# A nanobody against barstar, mutation by mutation

The surface this nanobody covered was a largely helical face of barstar, a barnase inhibitor from Actinomycetes, where hydrophobic side chains lay among glutamates, arginines and lysines.

Here was our target: MDYLEIFKMARDRPRMLGLDGSFVAAAAFVNGCDAGNSWRLLDGFREWLATGLGDGANLSWQALVVRHSLSGGSPNSPAELVGEGENSVAVARLFELLEEFWEVRQKRSLAGIFAQYTKVFG

And here was the starting binder: EVQLVESGGGVVQPGRSLRLSCAASGFDIGFFVMHWVRQAPGKGLEWIGNIRASGTTNYNPSLKSLVTISRDDSTNTLYLQMNSLRAEDTAIYYCARSLAESGPKRYWGKGTLVTVSS

Modelled complex:
């Protein structure tokens, strides 16, 4: 299964996958793919996101993506995205972050990601 | 703590080459996107280019033929090679870290000044 190609379709042609352009829908789709891969597709993603922000070690990956996508702001939850513009930014960021994450996990390993997380938060 | 420290700036004659360094501490640069950005006197920030965790480089098209970005993971150091320097390349040069190529650059160095003058 080539998840990079599937995620490009979700980013570029969301309606082909039944997605409405909202971040909540995109995140649910990604979760579904993760579930279909024994919850291993996103191993290390949350930790990598938190490490990159230097904060949010107690947040879900969905919340971390939203926080990364919006420059200031109290909203740290997908449910707090209120406008199409904010949803569009968060969706684009999610898929860009997943693409970068995959490269990092492949090159640096899951253990390497956890080591970076511990270096920042431990 | 996360720190980025640029070095290698100084006064250089037009037509010469210069290599800048960015020493990173508190994280491994191979896990993130690293950027070079410059600011000429009285002007805004100009993005020079980046190197992704994969090693893939991307450049500002107007500067592509003049610059090369590289990274040494073993010394945790980012480099900017600049060739055929011109007076218009006079600027403060910053390195920065982001999680994604188009995402926010949340960590910045203090910059190093390059002055190109005869």
């Amino acid at each position: 299964m080539d998840y990079l190609e599937i995620f490009k379709m979700a980013r570029d042609r969301p309606r082909m996958l039944g997605l409405d352009g909202s971040f909540v829908a995109a995140a649910a789709f990604v979760n579904g793919c993760d579930a279909g891969n024994s919850w291993r597709l996103l191993d290390g993603f949350r930790e990598w996101l938190a490490t990159g922000l230097g904060d949010g070690a107690n947040l879900s990956w969905q919340a971390l993506v939203v926080r990364h996508s919006l420059s200031g702001g109290s909203p740290n939850s997908p449910a707090e995205l209120v406008g199409e513009g904010e949803n569009s930014v968060a969706v684009a960021r999610l898929f860009e972050l997943l693409e970068e994450f995959w490269e990092v996990r492949q090159k640096r390993s899951l253990a390497g990601i956890f080591a970076q997380y511990t270096k920042v938060f431990g | 703590e996360v720190q980025l420290v640029e070095s290698g700036g100084g006064v250089v004659q037009p037509g010469r080459s210069l290599r800048l360094s960015c020493a990173a501490s508190g994280f491994d640069i191979g896990f993130f996107v690293m950027h070079w950005v410059r600011q000429a006197p009285g002007k805004g920030l100009e993005w020079i280019g980046n190197i992704r965790a994969s090693g893939t480089t991307n450049y500002n098209p107007s500067l592509k033929s003049l610059v090369t970005i590289s990274r040494d993971d073993s010394t945790n150091t980012l480099y900017l090679q600049m060739n055929s320097l011109r007076a218009e390349d006079t600027a403060i040069y910053y390195c920065a870290r982001s999680l994604a190529e188009s995402g926010p650059k949340r960590y910045w160095g203090k910059g190093t000044l390059v002055t190109v003058s005869s």

Every structure and outcome you will meet was computed from a predicted interface, and none was measured. Numbering runs sequentially along each chain, with no antibody scheme. Each mutant was built on the baseline, meaning the best binder so far, and compared with it.

## F31V and V33H

We began in CDR1. Binder F31 nestled among target V104, R108, G112, I113 and Q116, its backbone hydrogen-bonded to W48, while binder V33 touched target E100. This mutant was predicted to bind far less avidly than the baseline. No reliable pose emerged. Valine may have underfilled the phenylalanine's site, though either mutation could have been responsible.

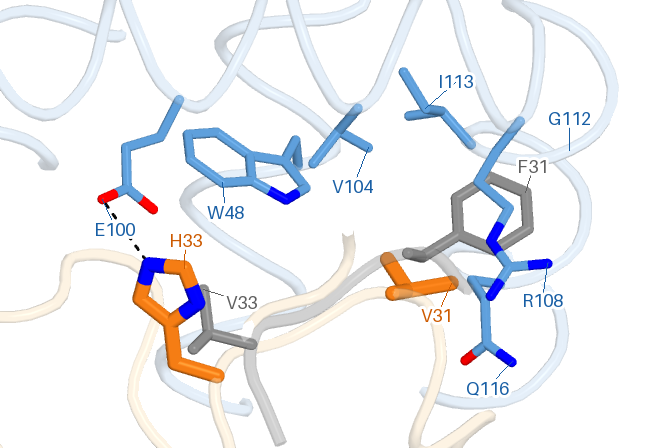
F31V and V33H near target W48, E100, V104 and I113, with old side chains gray, new ones orange and target residues blue. Here and below, any dashes link polar atoms that lie close in one sampled model; the text goes by what most predictions agree on, which may be fewer bonds.

## D28T and F31W

Binder D28 hydrogen-bonded to target Q116 and paired with K119; binder F31 occupied the patch around target I113. With both mutations applied, predicted binding was sharply reduced. The pose was uncertain, but a lost salt bridge and an oversized ring were both plausible causes.

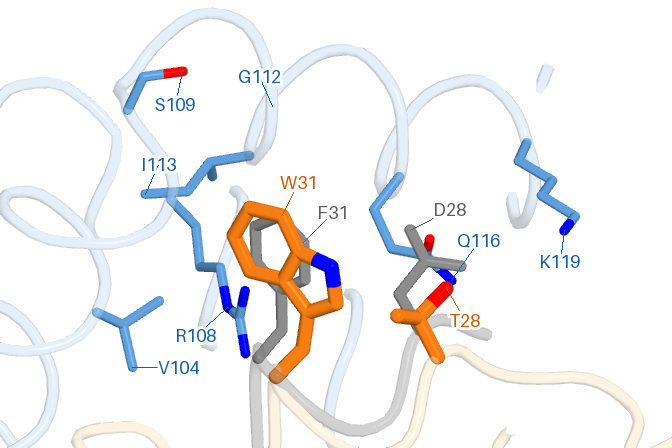
D28T and F31W near target V104, I113, Q116 and K119.

## G26D and P104N

Binder G26 grazed target K119, and P104, in the binder's CDR3, rested against target H68. With these mutations in place, modelled binding was about the same, and neither was kept. Binder D26 still only grazed target K119, while N104 brushed target H68 and S71. Binder R106 lost its hydrogen bond to the target's H68 backbone, apparently at little cost.

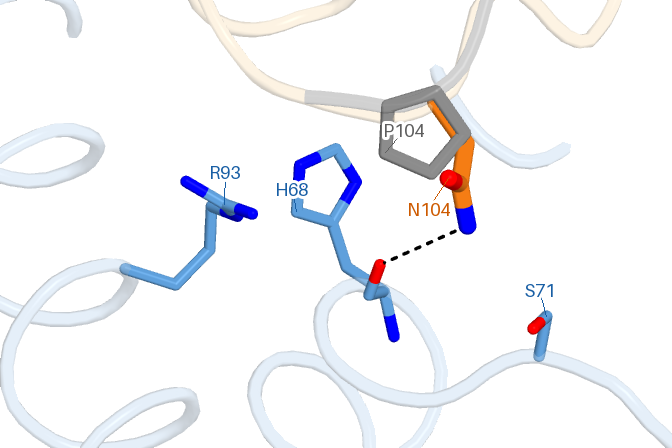
P104N near target H68, S71 and R93.

## R106N

In the baseline, binder R106 made that bond and leaned on target L53. Asparagine seemed favorable to predicted binding, so R106N joined the baseline. N106 only skimmed target G52 and L53, and binder Y107 lost its hydrogen bond to the target's L53 backbone. The contacts did not explain the gain.

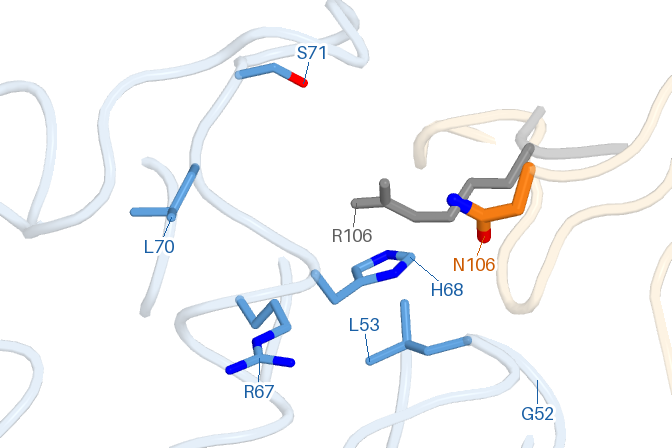
R106N near target G52, L53 and H68.

## F32V and Y107R

Binder F32 lay against target T51 and G52, while binder Y107 lightly touched target G52, L53 and G54. The computed verdict was strongly detrimental. V32 held no lasting contact and R107 just brushed target L53, although binder N106 gained a hydrogen bond to the target's G52 backbone. Losing the F32 ring was a likely, though unisolated, cause.

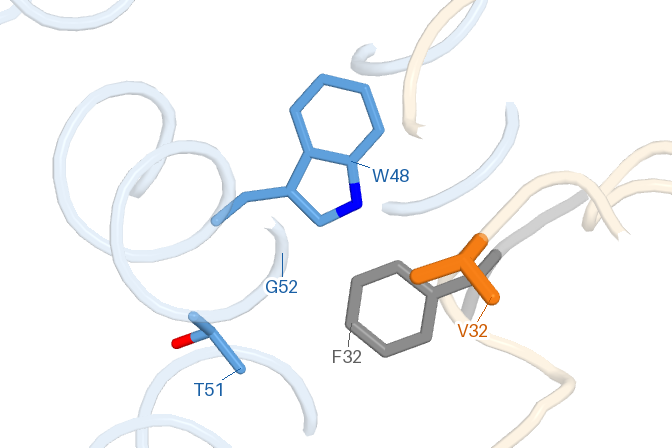
F32V near target W48, T51 and G52.

## D28S

Recall that binder D28 engaged target Q116 and K119. The serine mutant was expected to bind less avidly than the baseline. S28 kept the hydrogen bonds to Q116 but lost the packing there and the salt bridge, suggesting that hydrogen bonding alone could not replace the carboxylate.

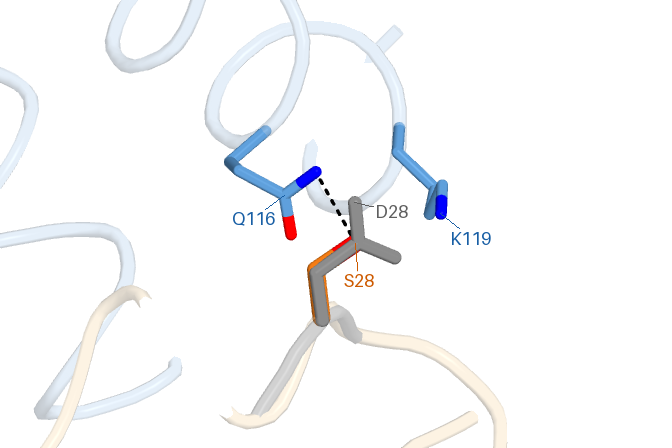
D28S beside target Q116 and K119.

## V33D and N106R

Binder V33 sat against target E100, and binder N106 skimmed target G52 and L53. With this pair applied, modelled binding fell steeply, leaving no dependable pose. Notice that N106R simply restored the starting residue. That pointed to V33D, whose negative charge probably repelled target E100.

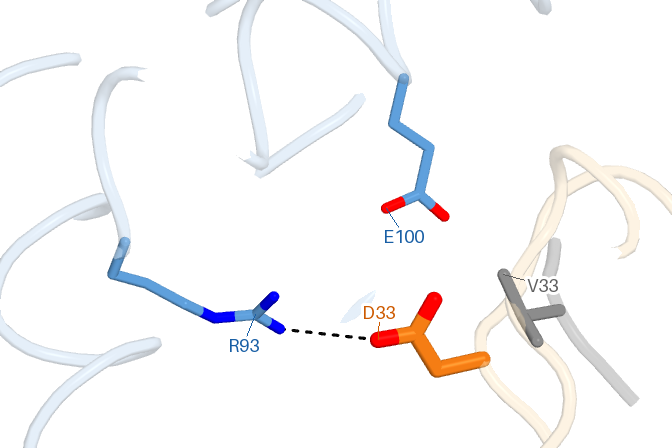
V33D near target R93 and E100.

## V33H and S54Q

Binder V33 touched target E100, while S54, in the binder's CDR2, grazed target E103 and K107. With both replaced, the binder was predicted to fare far worse and could not be placed reliably. Histidine at 33 had now appeared in both this loss and the first, hinting at crowding, but neither mutant isolated it.

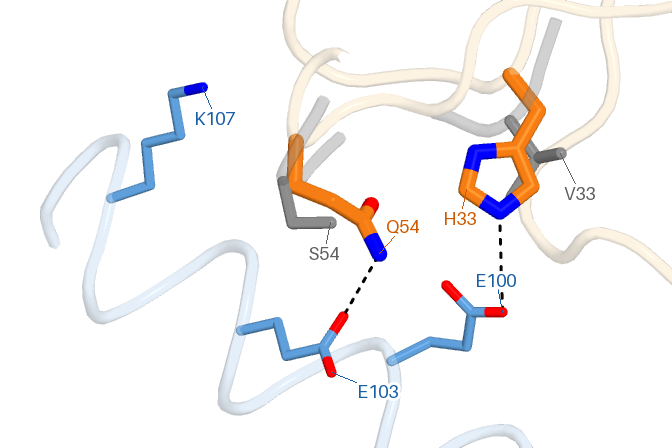
V33H and S54Q near target E100, E103 and K107.

## D28Q and R52Y

Binder D28 and R52 formed salt bridges with target K119 and E100, respectively. The mutations seemed highly unfavorable to computed binding, and the pose was unresolved. Both replacements were neutral, so the loss of charge pairing was a reasonable explanation.

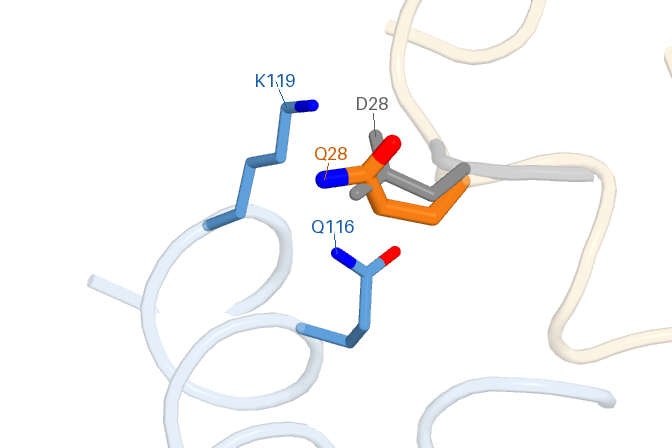
D28Q laid onto the earlier design's pose, beside target Q116 and K119.

## L99F and A100P

Binder L99 tucked among target W48, L49, G52, H68 and L97, and binder A100 met target E96. The prediction came back heavily detrimental, without a trustworthy pose. Phenylalanine might have crowded the site, or proline might have distorted the loop.

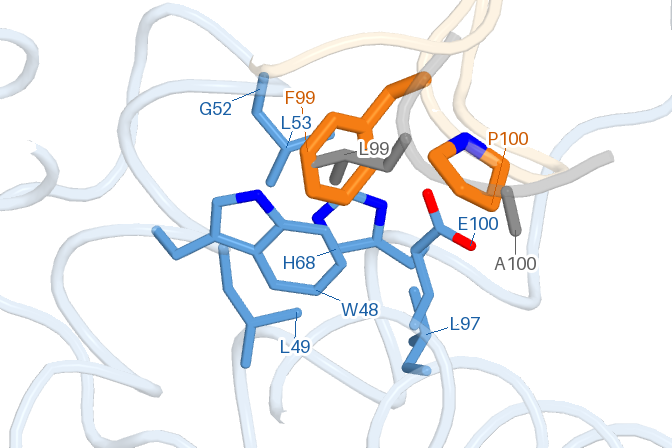
L99F and A100P near target W48, L49, H68 and L97.

## S54E and L99K

Binder S54 lay at the fringe of target E103 and K107, and binder L99 in the hydrophobic site around target W48. This mutant was expected to bind much less avidly than the baseline. No convincing pose was found. Burying a charged lysine was probably costly, though S54E may have contributed.

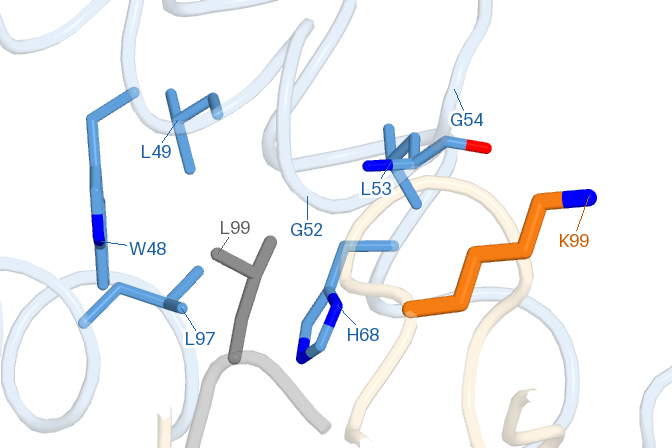
L99K laid onto the earlier design's pose, near target W48, L49, H68 and L97.

## A53K

Binder A53 hydrogen-bonded through its backbone to target E100 and R108. With A53K applied, predicted binding was greatly reduced, and the pose became uncertain. You might expect lysine to suit a nearby glutamate, but a backbone held so close presumably left little room for it.

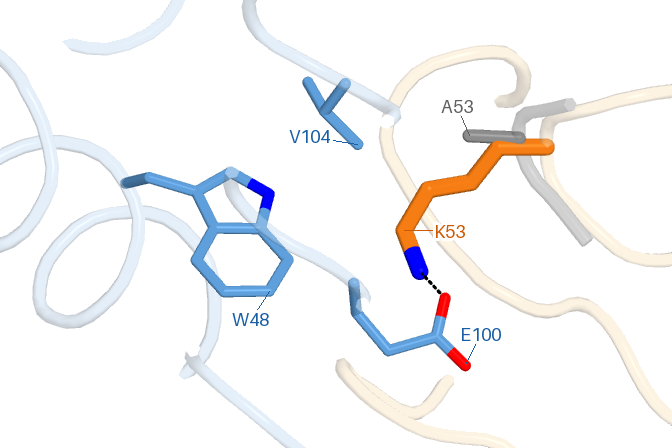
A53K near target W48, E100 and V104.

## A53E and A100Y

Here the same binder A53, beside target E100, changed along with binder A100, which touched target E96. The resulting binder was modelled as far worse, with no settled pose. Both mutations added bulk where space was probably scarce, and glutamate also risked repulsion from the target's acids.

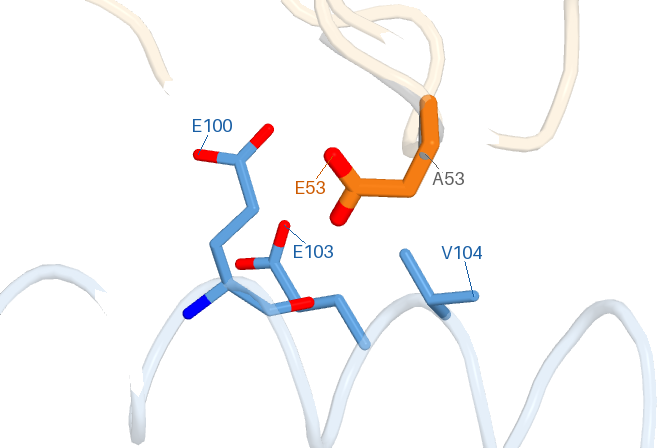
A53E near target E100, E103 and V104.

## P104G

Binder P104 rested on target H68. Glycine there appeared very unfavorable to predicted binding. G104 made only glancing contact with target L53. Since asparagine had been tolerated in an earlier pair, proline itself seemed dispensable; glycine may have left the loop too flexible.

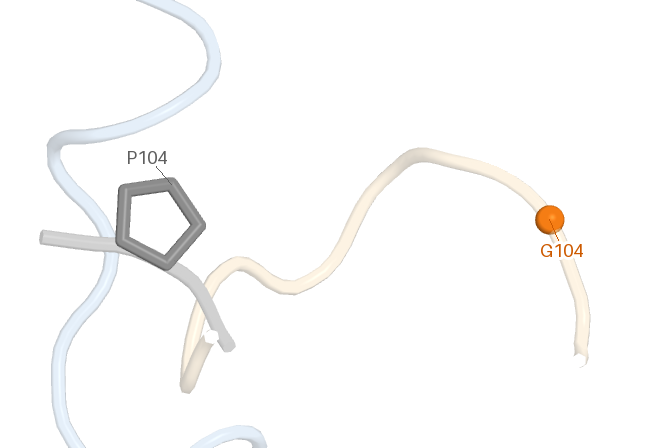
P104G with the old binder laid onto the new pose, and no target residue close enough to draw.

## L99F and K105F

Binder L99 filled the site between target W48 and L97, whereas binder K105 had no consistent partner. The computed verdict was severely detrimental. F99 kept leucine's contacts and added target L53, F105 remained unengaged, and binder D28 lost its hydrogen bonds and packing with target Q116. Perhaps the larger ring at 99 shifted the binder, though an effect of K105F could not be excluded.

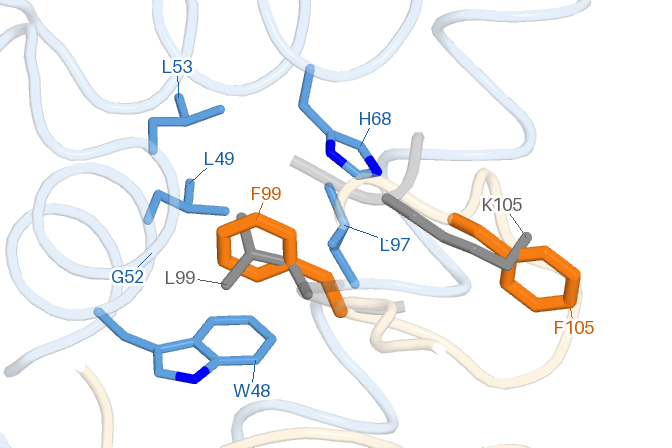
L99F and K105F, with target W48, L53, H68 and L97.

## S102H and G103A

Binder S102 hydrogen-bonded to target E96, and binder G103 brushed target H68 and R93. This mutant was predicted to bind more avidly, and both mutations entered the baseline. H102 retained a hydrogen bond to E96, packed against it, and added backbone bonds to target R93 and E96. A103 made only light contact. Binder Y107 regained its bond to target L53, while binder V33 lost its packing against target E100. Histidine may have improved the fit and alanine steadied the loop, but their effects were not separated.

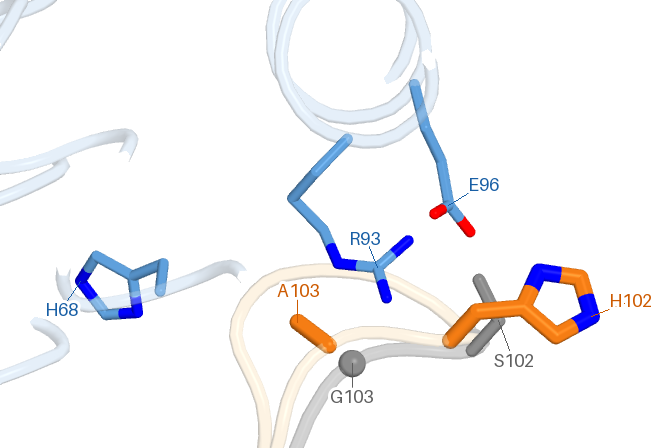
S102H and G103A near target H68, R93 and E96.

## S54A

In this baseline, binder S54 made a backbone hydrogen bond to target K107. With S54A applied, modelled binding was maintained, and the baseline kept its serine. A54 made the same bond, suggesting that the hydroxyl contributed little.

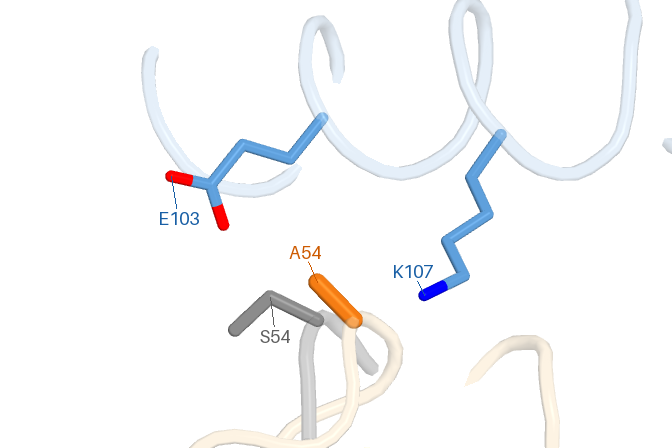
S54A beside target E103 and K107.

## A100L

Binder A100 fitted against target E96 and L97. With leucine in its place, the binder was expected to bind far worse. L100 additionally reached target R93 and E100, but binder A53, E101 and H102 lost backbone hydrogen bonds to target E100, E96 and R93, respectively. The extra bulk probably wedged the loops away from the helix.

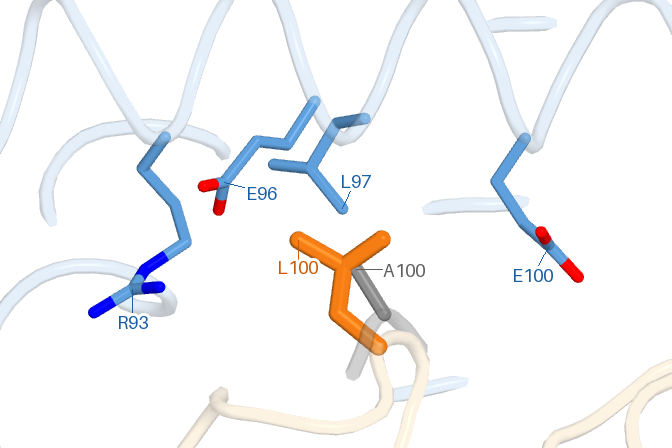
A100L near target R93, E96, L97 and E100.

## R106N, S102H and G103A together

The best design carried these three mutations. It was predicted to bind better than the start, with moderate confidence in its interface.

Its sequence was: EVQLVESGGGVVQPGRSLRLSCAASGFDIGFFVMHWVRQAPGKGLEWIGNIRASGTTNYNPSLKSLVTISRDDSTNTLYLQMNSLRAEDTAIYYCARSLAEHAPKNYWGKGTLVTVSS

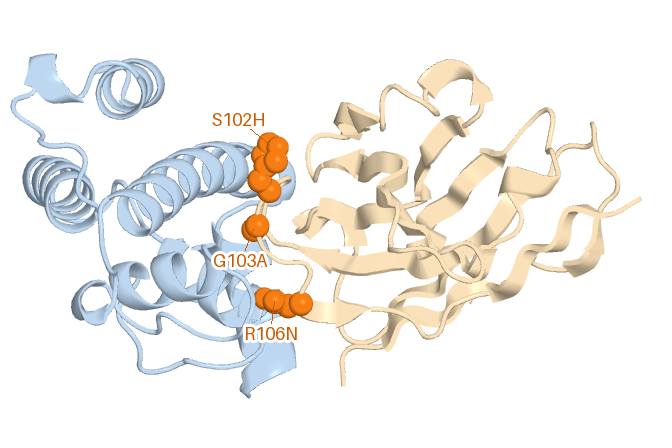
The whole final complex, with the target pale blue, the binder pale orange and the side chains that differ from the start as orange spheres.

So what did this target want? The predictions favored hydrophobic binder residues of well-matched size: phenylalanines at 31 and 32, and leucine at 99, though all were changed only in pairs. Around them, they favored complementary charges, with binder D28 facing target K119 and, less certainly, binder R52 facing target E100. At binder positions 53 and 100 they preferred alanine, apparently because it let the backbone approach closely enough to hydrogen-bond. Further along CDR3, they favored H102 together with A103, and N106, while CDR2 position 54 accepted serine or alanine.

The predictions argued against bulk at binder positions 53 and 100, an acid at 33, glycine at 104, and probably a charge or a larger ring at 99. Extra contacts at one position did not pay when hydrogen bonds elsewhere were lost.